The target is a MurR/RpiR family transcriptional regulator from the Rhizobium/Agrobacterium group.

Target sequence: MEAKAEVQKPKTVLDLESMLAVQGVTLSFRQERVARFAVAYPEIVAFGTANSLAVRCSVTQSTVVRLAISLGFESYREFRRVFRQHVKVNATYR

Starting nanobody, numbered sequentially along the chain: QVQLQESGGGLVQAGGSLRLSCKASGIISSDYLNTWYRQAPGKERELVALINDDGESYTVDSVKGRFTISRDNVQNTVYLEMNNLKPEDTAVYYCNAISIYYPDDYWGQGTQVTVSS

In silico complex, binder last:
Amino acid sequence: MEAKAEVQKPKTVLDLESMLAVQGVTLSFRQERVARFAVAYPEIVAFGTANSLAVRCSVTQSTVVRLAISLGFESYREFRRVFRQHVKVNATYR
Amino acid sequence: QVQLQESGGGLVQAGGSLRLSCKASGIISSDYLNTWYRQAPGKERELVALINDDGESYTVDSVKGRFTISRDNVQNTVYLEMNNLKPEDTAVYYCNAISIYYPDDYWGQGTQVTVSS
Repeated sequence: MEAKAEVQKPKTVLDLESMLAVQGVTLSFRQERVARFAVAYPEIVAFGTANSLAVRCSVTQSTVVRLAISLGFESYREFRRVFRQHVKVNATYR
Repeated sequence: QVQLQESGGGLVQAGGSLRLSCKASGIISSDYLNTWYRQAPGKERELVALINDDGESYTVDSVKGRFTISRDNVQNTVYLEMNNLKPEDTAVYYCNAISIYYPDDYWGQGTQVTVSS
């Protein structure tokens, strides 16, 4: 019986949002801060960098990269691609 | 304090063109993501186009090939060039500037674009 959920790489921003709503997601406090910001401001993620996201969320660039890995991505760039696709497909209100 | 002022909206016939401007006043760095949104009556506000501090731009599929976003950093002005306008482009268009690095978020008041058939 494993309490830790298998990492399911979110395919969409809505998948990520749903994962954050579920108690038991194994993210650190700082990683969760980044993930919640990303859901709220997908265009900033899509058209920024790991560094700009880190600065914006008051975390290290290492924290941002580790978030992407924790979510099952092979790189920050793969993580960012989810947000680029989101912006291409959806109107996003801010 | 930064203020954004949209201009260039109006009434135009289908197939026509308009150029929207968003002039920023006050002290503003070049580290902003600039975005145009639009909201038609009874609909949710939606992203139209964006341009980041490196000049990388994107337009949504519904306006791809018809709308072009650009930025003049000397004039602190963001433009939305709208060609081959359709009645479904009728909306209030809002410009937005959000710092990529800091929690600075600014909106214009909106400008009406009306496209008659």

Every structure and binding outcome here is computed, not measured.

Is a variant with tyrosine 58 to leucine and isoleucine 98 to glutamine predicted to outperform the starting binder?

Result: Yes, by far, and it becomes the current lead. In binding loop CDR2, Leu58 keeps tyrosine's packing against target Phe47, Val87 and Lys88 but gives up a hydrogen bond to the Lys88 backbone. In CDR3, Gln98 still touches target Ile44 and trades packing on Tyr41 for hydrogen bonds to Glu43 and Arg94, which isoleucine's side chain cannot make. Either mutation could drive the gain.

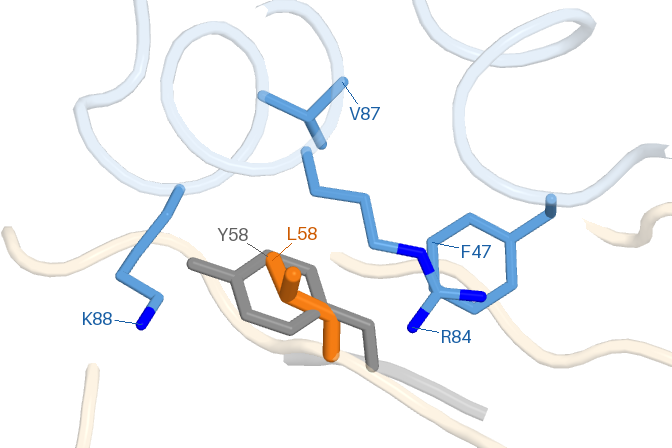
Tyrosine 58 to leucine, with the old side chain gray, the new one orange, and target Phe47, Arg84, Val87 and Lys88 blue. In every panel, a dashed line is a polar contact in that particular model; the text follows the consensus of the predictions, so the two can differ.

Going by predicted binding, would I regret ordering leucine 33 to isoleucine?

Result: Probably; modelled binding gets much worse. This CDR1 residue keeps target Phe47 but exchanges Glu43 for Ile44. The two side chains are the same size, so branching nearer the backbone may spoil the fit.

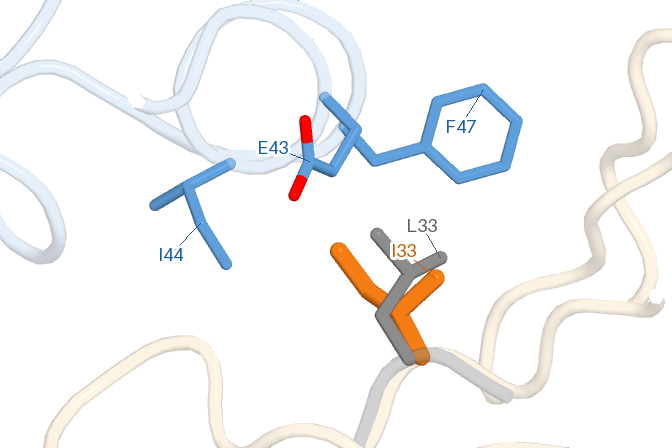
Leucine 33 to isoleucine beside target Glu43, Ile44 and Phe47.

What do leucine 58 to aspartate and tyrosine 102 to isoleucine do to binding?

Result: They greatly weaken predicted binding. Asp58 retains target Lys88 but loses Phe47 and Val87, hydrophobic neighbours that probably suit a charge poorly. In CDR3, Ile102 loses packing on target Val55 and a backbone hydrogen bond to Arg56.

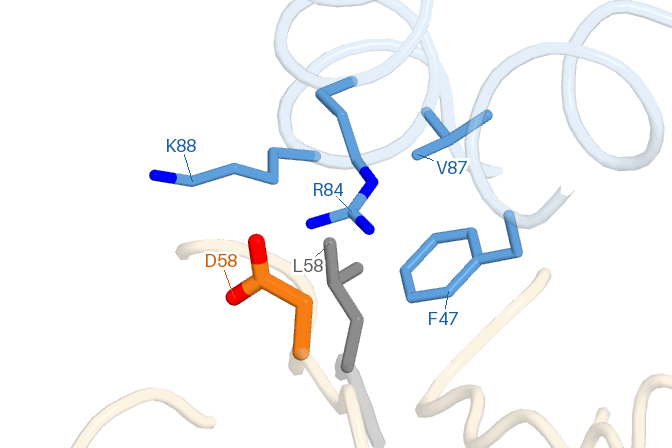
Leucine 58 to aspartate beside target Phe47, Val87 and Lys88.

What does leucine 33 to phenylalanine do to affinity?

Result: It lowers predicted affinity sharply. The ring adds target Ile44 to leucine's contacts with Glu43 and Phe47, but binder framework residues 44 to 46 lose contacts with target Tyr93 and Arg94. The extra bulk may shift how the nanobody sits.

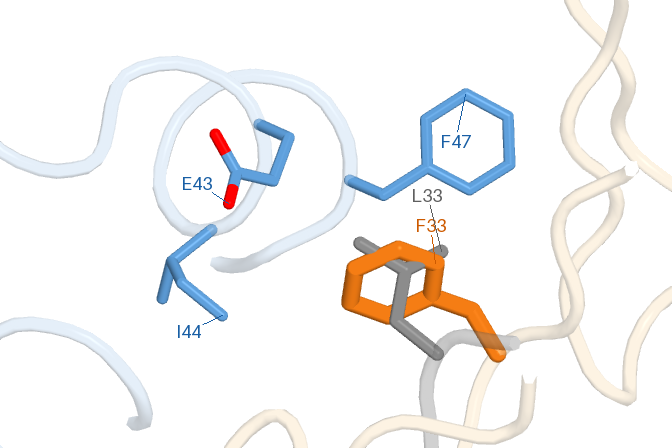
Leucine 33 to phenylalanine with target Glu43, Ile44 and Phe47.

Is the variant with asparagine 52 to tyrosine and isoleucine 100 to tyrosine expected to bind worse than the current lead?

Result: Yes, far worse. In the lead, Asn52 of CDR2 rests against target Phe47, and Ile100 of CDR3 against target Ser52. The variant cannot be placed reliably, so its contacts offer no explanation.

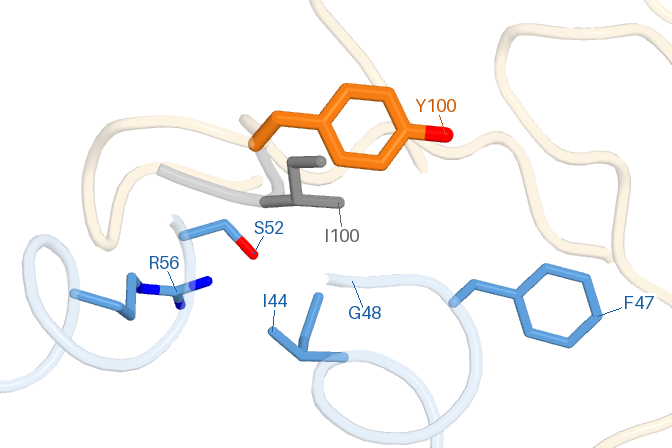
Isoleucine 100 to tyrosine, laid onto the earlier design's pose, near target Ile44, Phe47 and Ser52.

Do leucine 58 to glycine and glutamine 98 to arginine give better affinity than the current lead has?

Result: No, predicted affinity is much poorer. Lacking a side chain, Gly58 loses target Val87 and Lys88 and only grazes Phe47. Arg98 keeps target Ile44 and replaces hydrogen bonds to Glu43 and Arg94 with a Glu43 salt bridge. Both mutations may contribute to the drop.

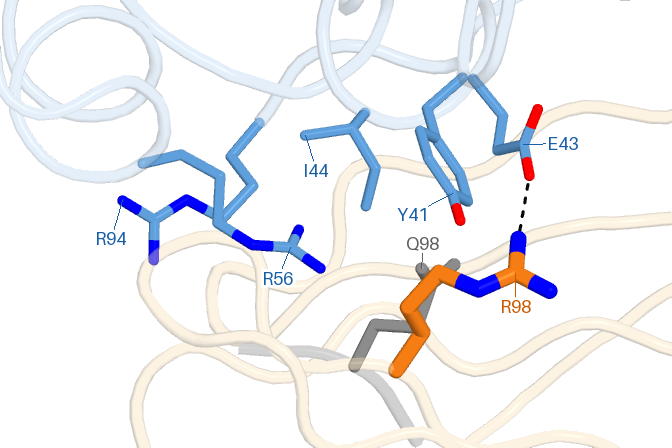
Glutamine 98 to arginine near target Glu43, Ile44 and Arg94.

Does the variant with leucine 58 to phenylalanine and serine 99 to arginine outperform the current lead?

Result: No, it is predicted to bind far less well. Phe58 touches the same target residues as leucine, and Arg99 in CDR3 preserves the backbone hydrogen bond to target Arg56. Elsewhere, binder Asn52 and Ile100 come away from target Phe47 and Ser52 respectively, perhaps displaced by the added bulk.

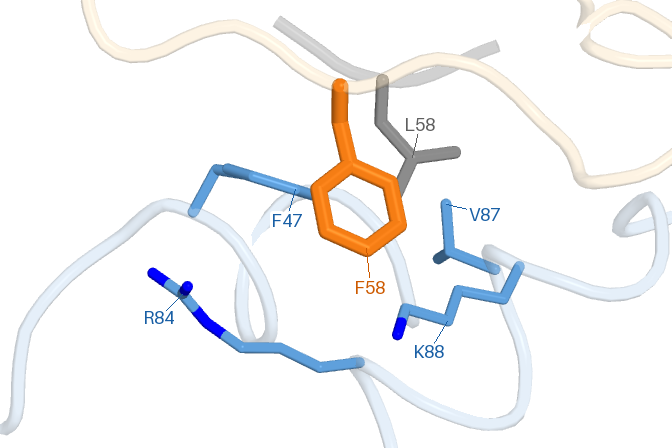
Leucine 58 to phenylalanine beside target Phe47, Val87 and Lys88.

Would I regret ordering aspartate 105 to glutamate?

Result: No, it improves predicted binding, and this variant becomes the current lead. This CDR3 residue trades a salt bridge with target Arg94 for a hydrogen bond and packing with Tyr93, plausibly through glutamate's longer reach. The framework shifts too: binder Tyr37 and Arg45 move from target Arg94 to Tyr93, and binder Glu44 from target Tyr93 to Thr92.

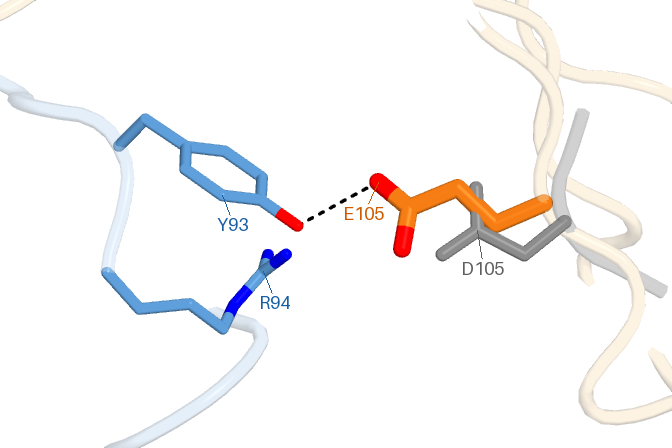
Aspartate 105 to glutamate with target Tyr93 and Arg94.

What do leucine 58 to isoleucine and isoleucine 100 to aspartate do to binding?

Result: They weaken computed binding severely. The lead's Leu58 lies against target Phe47, Val87 and Lys88, and its Ile100 against target Ser52. No dependable arrangement emerges for the variant, leaving the cause open.

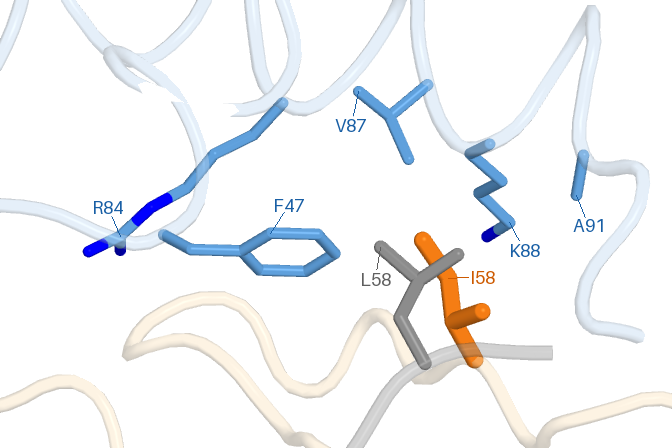
Leucine 58 to isoleucine near target Phe47, Val87, Lys88 and Ala91.

What do glutamine 98 to tyrosine and proline 103 to valine do to affinity?

Result: They lower expected affinity greatly. In the lead's CDR3, Gln98 hydrogen-bonds to target Glu43 and touches Ile44, while Pro103 just brushes target Arg56. The variant's placement is too uncertain to show what replaces these contacts.

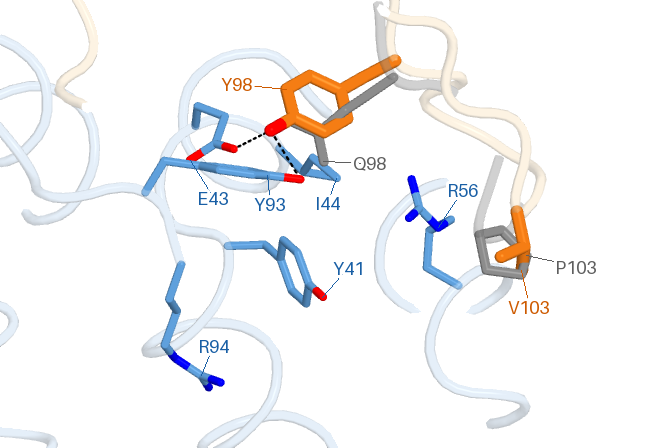
Glutamine 98 to tyrosine and proline 103 to valine near target Glu43, Ile44 and Arg56.

Is the variant with glutamate 56 to tryptophan and tyrosine 101 to tryptophan a worse binder than the current lead?

Result: Yes, it is predicted to be worse. In CDR2, Trp56 keeps target Phe47 but forfeits the salt bridge to Arg84. In CDR3, Trp101 adds target Asn51 to Ser52 and Val55. The framework also slips back toward target Arg94. The lost charge pair may outweigh the added packing.

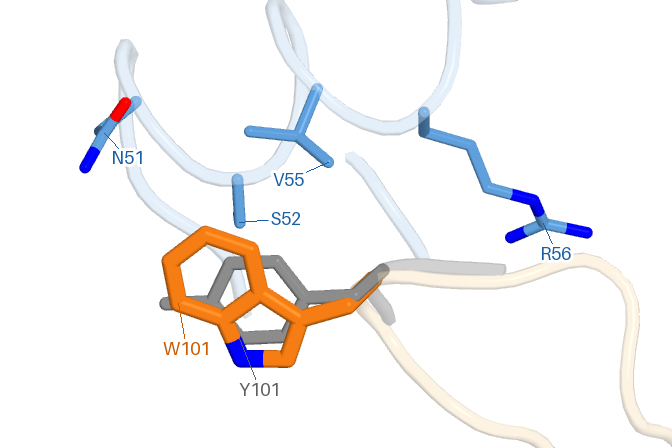
Tyrosine 101 to tryptophan beside target Asn51, Ser52 and Val55.

Do serine 29 to valine and isoleucine 100 to phenylalanine give better affinity than the current lead has?

Result: Yes, predicted affinity is better, and both carry forward in the new lead. Phe100 leaves target Ser52 to lie against Ile44, Phe47 and Gly48, a nonpolar patch suited to a ring. Binder Asn52 also gains a hydrogen bond to the target's Phe47 backbone. Position 29 in CDR1 makes no consistent contact before or after, so Phe100 is the likelier contributor, though it is not tested alone.

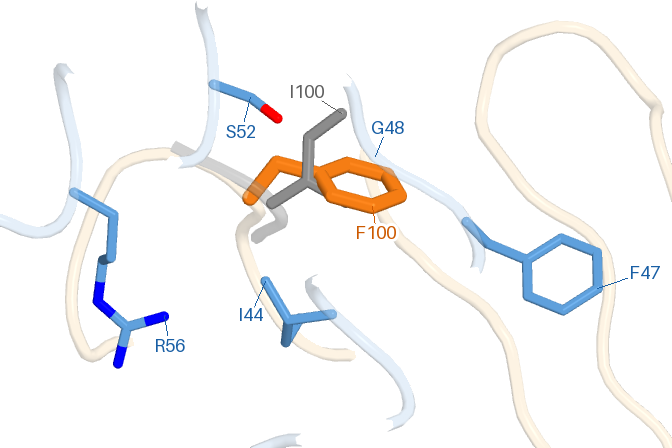
Isoleucine 100 to phenylalanine with target Ile44, Phe47, Gly48 and Ser52.

Does the variant with serine 57 to lysine and serine 99 to aspartate outperform the current lead?

Result: No, they are predicted to bind alike, and the lead stays. Position 57 in CDR2 only skims target Phe47 either way. Asp99 gains a backbone hydrogen bond to target Arg56 as binder Tyr102 loses one, possibly an even exchange.

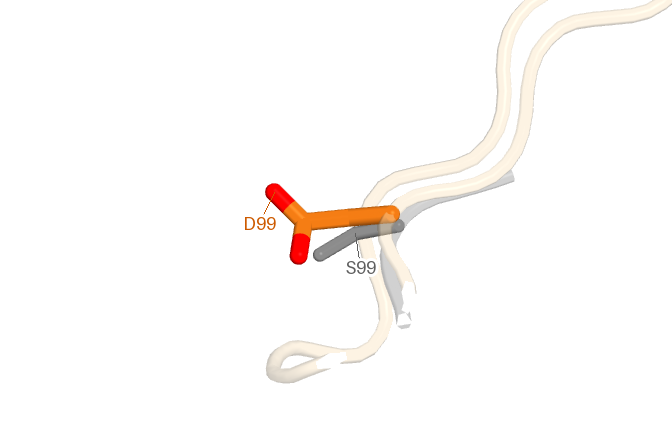
Serine 99 to aspartate, with no target residue close enough to draw.

Is glutamine 98 to tyrosine a mutation I would regret ordering?

Result: Probably; predicted binding gets far worse. Tyr98 keeps target Ile44, adds Tyr41 and hydrogen-bonds to Arg56, but loses the bond to Glu43. Binder Glu105 also loses a salt bridge it makes with target Arg94 in this lead. The new contacts apparently cannot replace those polar links.

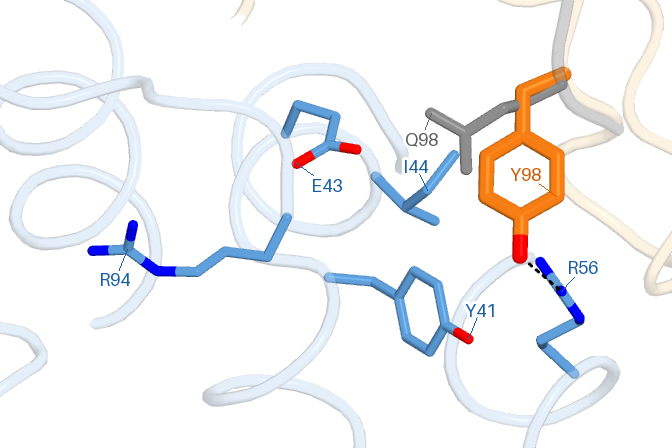
Glutamine 98 to tyrosine among target Tyr41, Glu43, Ile44 and Arg56.

What do serine 57 to glycine and proline 103 to valine do to binding?

Result: They weaken modelled binding. Gly57 loses serine's faint contact with target Phe47, and Val103 scarcely reaches target Arg56, against which proline rests in this lead. Both mutations free the backbone, which may make the loops costlier to hold in place.

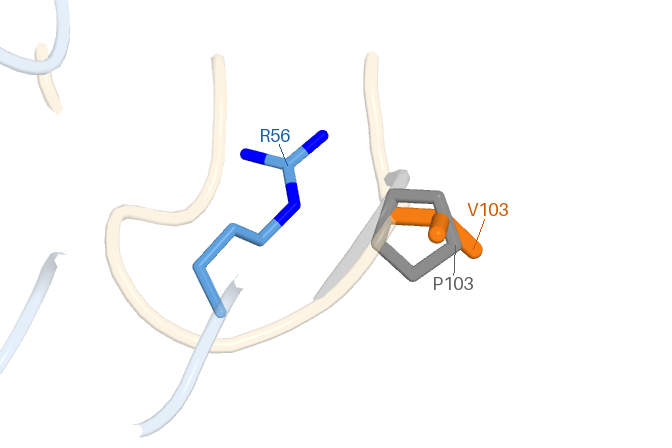
Proline 103 to valine beside target Arg56.

What do leucine 50 to threonine and tyrosine 102 to asparagine do to affinity?

Result: Nothing meaningful; predicted affinity holds steady, and the lead is retained. Thr50 in CDR2 still meets target Phe47, and Asn102 keeps the hydrogen bond to target Arg56. That bond uses the binder's backbone, which may explain why the ring is dispensable here.

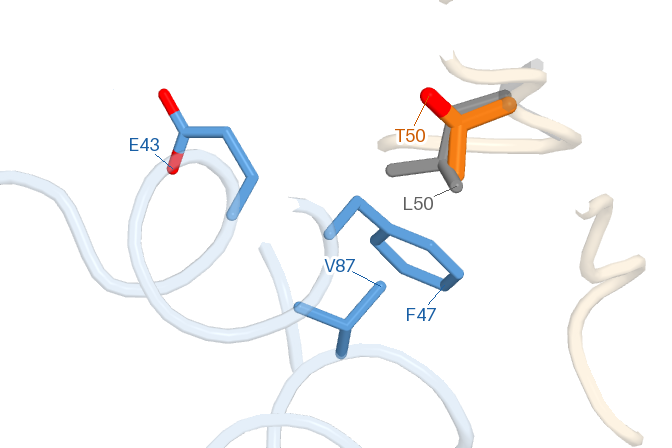
Leucine 50 to threonine near target Glu43, Phe47 and Val87.

Is the variant with leucine 58 to asparagine and phenylalanine 100 to proline expected to bind worse than the current lead?

Result: Yes, much worse. Asn58 holds target Phe47 but loses Lys88. Pro100 gives up the ring's packing on target Ile44, Phe47 and Gly48 for glancing contacts with Ile44, Ser52 and Arg56. Reduced nonpolar contact at both sites is a plausible cause.

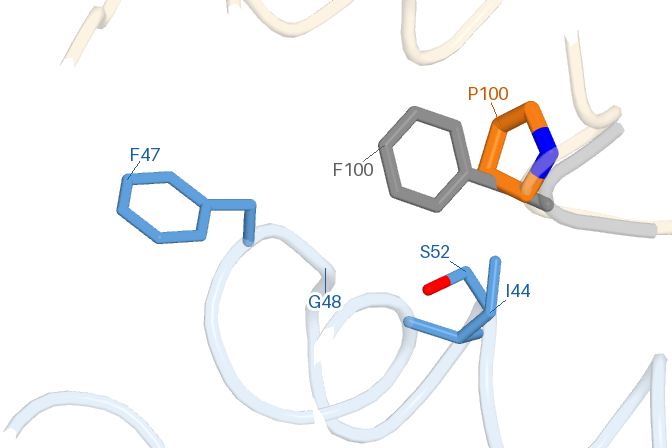
Phenylalanine 100 to proline with target Ile44, Phe47, Gly48 and Ser52.

Do serine 99 to phenylalanine and glutamate 105 to glutamine give better affinity than the current lead has?

Result: No, computed affinity is far poorer. Phe99 gains a backbone hydrogen bond to target Arg56 while binder Tyr102 loses its own. Neutral Gln105 loses the salt bridge to target Arg94 and nearly all contact with Tyr93. This suggests the charge matters, although phenylalanine's bulk could also hurt.

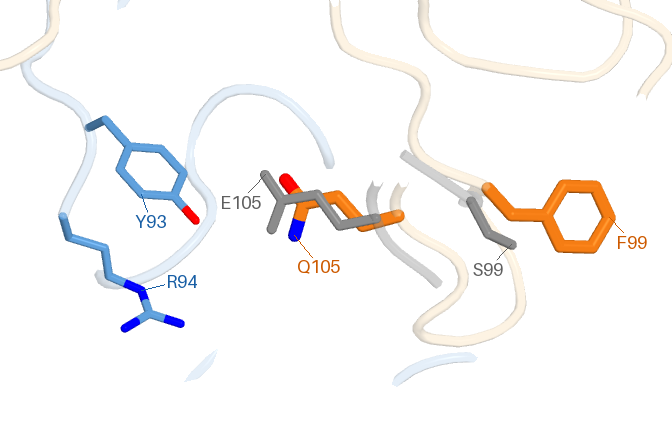
Glutamate 105 to glutamine and serine 99 to phenylalanine, with target Tyr93 and Arg94.

Does the glutamine 98 to arginine variant outperform the current lead?

Result: No, it underperforms in predicted binding. Arg98 keeps target Ile44 and turns the Glu43 hydrogen bond into a salt bridge. However, binder Glu105 loses its bridge to target Arg94, and binder Glu44 leaves target Thr92. The longer, positive side chain may disrupt more than it adds.

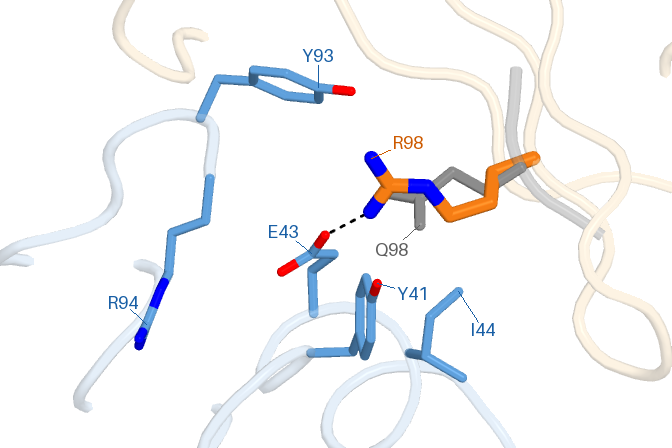
Glutamine 98 to arginine near target Glu43, Ile44, Tyr93 and Arg94.

The best design overall combines serine 29 to valine, tyrosine 58 to leucine, isoleucine 98 to glutamine, isoleucine 100 to phenylalanine and aspartate 105 to glutamate. It is predicted to bind far better than the starting nanobody, with a confidently modelled interface.

Final sequence: QVQLQESGGGLVQAGGSLRLSCKASGIIVSDYLNTWYRQAPGKERELVALINDDGESLTVDSVKGRFTISRDNVQNTVYLEMNNLKPEDTAVYYCNAQSFYYPDEYWGQGTQVTVSS

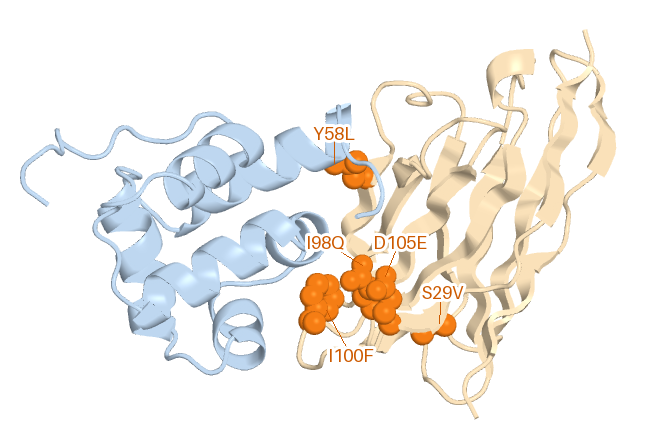
The whole final complex, with the target pale blue, the binder pale orange and the mutated side chains as orange spheres.

The predictions favor a binder that covers target Ile44 and Phe47 with well-fitted nonpolar side chains: leucine at 33 and 58, and phenylalanine at 100. Shape appears important, since both isoleucine and phenylalanine at 33 are costly. Every replacement of Leu58 also fares badly, though always alongside another mutation.

Around that patch, they favor specific polar partners: neutral Gln98 for target Glu43, Glu105 for target Tyr93 and Arg94, and probably Glu56 for target Arg84. Binder Tyr101 covers target Ser52 and Val55, while backbone hydrogen bonds join binder position 102 to target Arg56, and the framework to target Lys88, Ala91 and Tyr93.

Binder positions 50, 57, 99 and 102 tolerate certain polar replacements without predicted gain. The predictions argue against tyrosine or arginine at 98 and, less certainly, against removing the acids at 56 and 105, the ring at 100 or the proline at 103.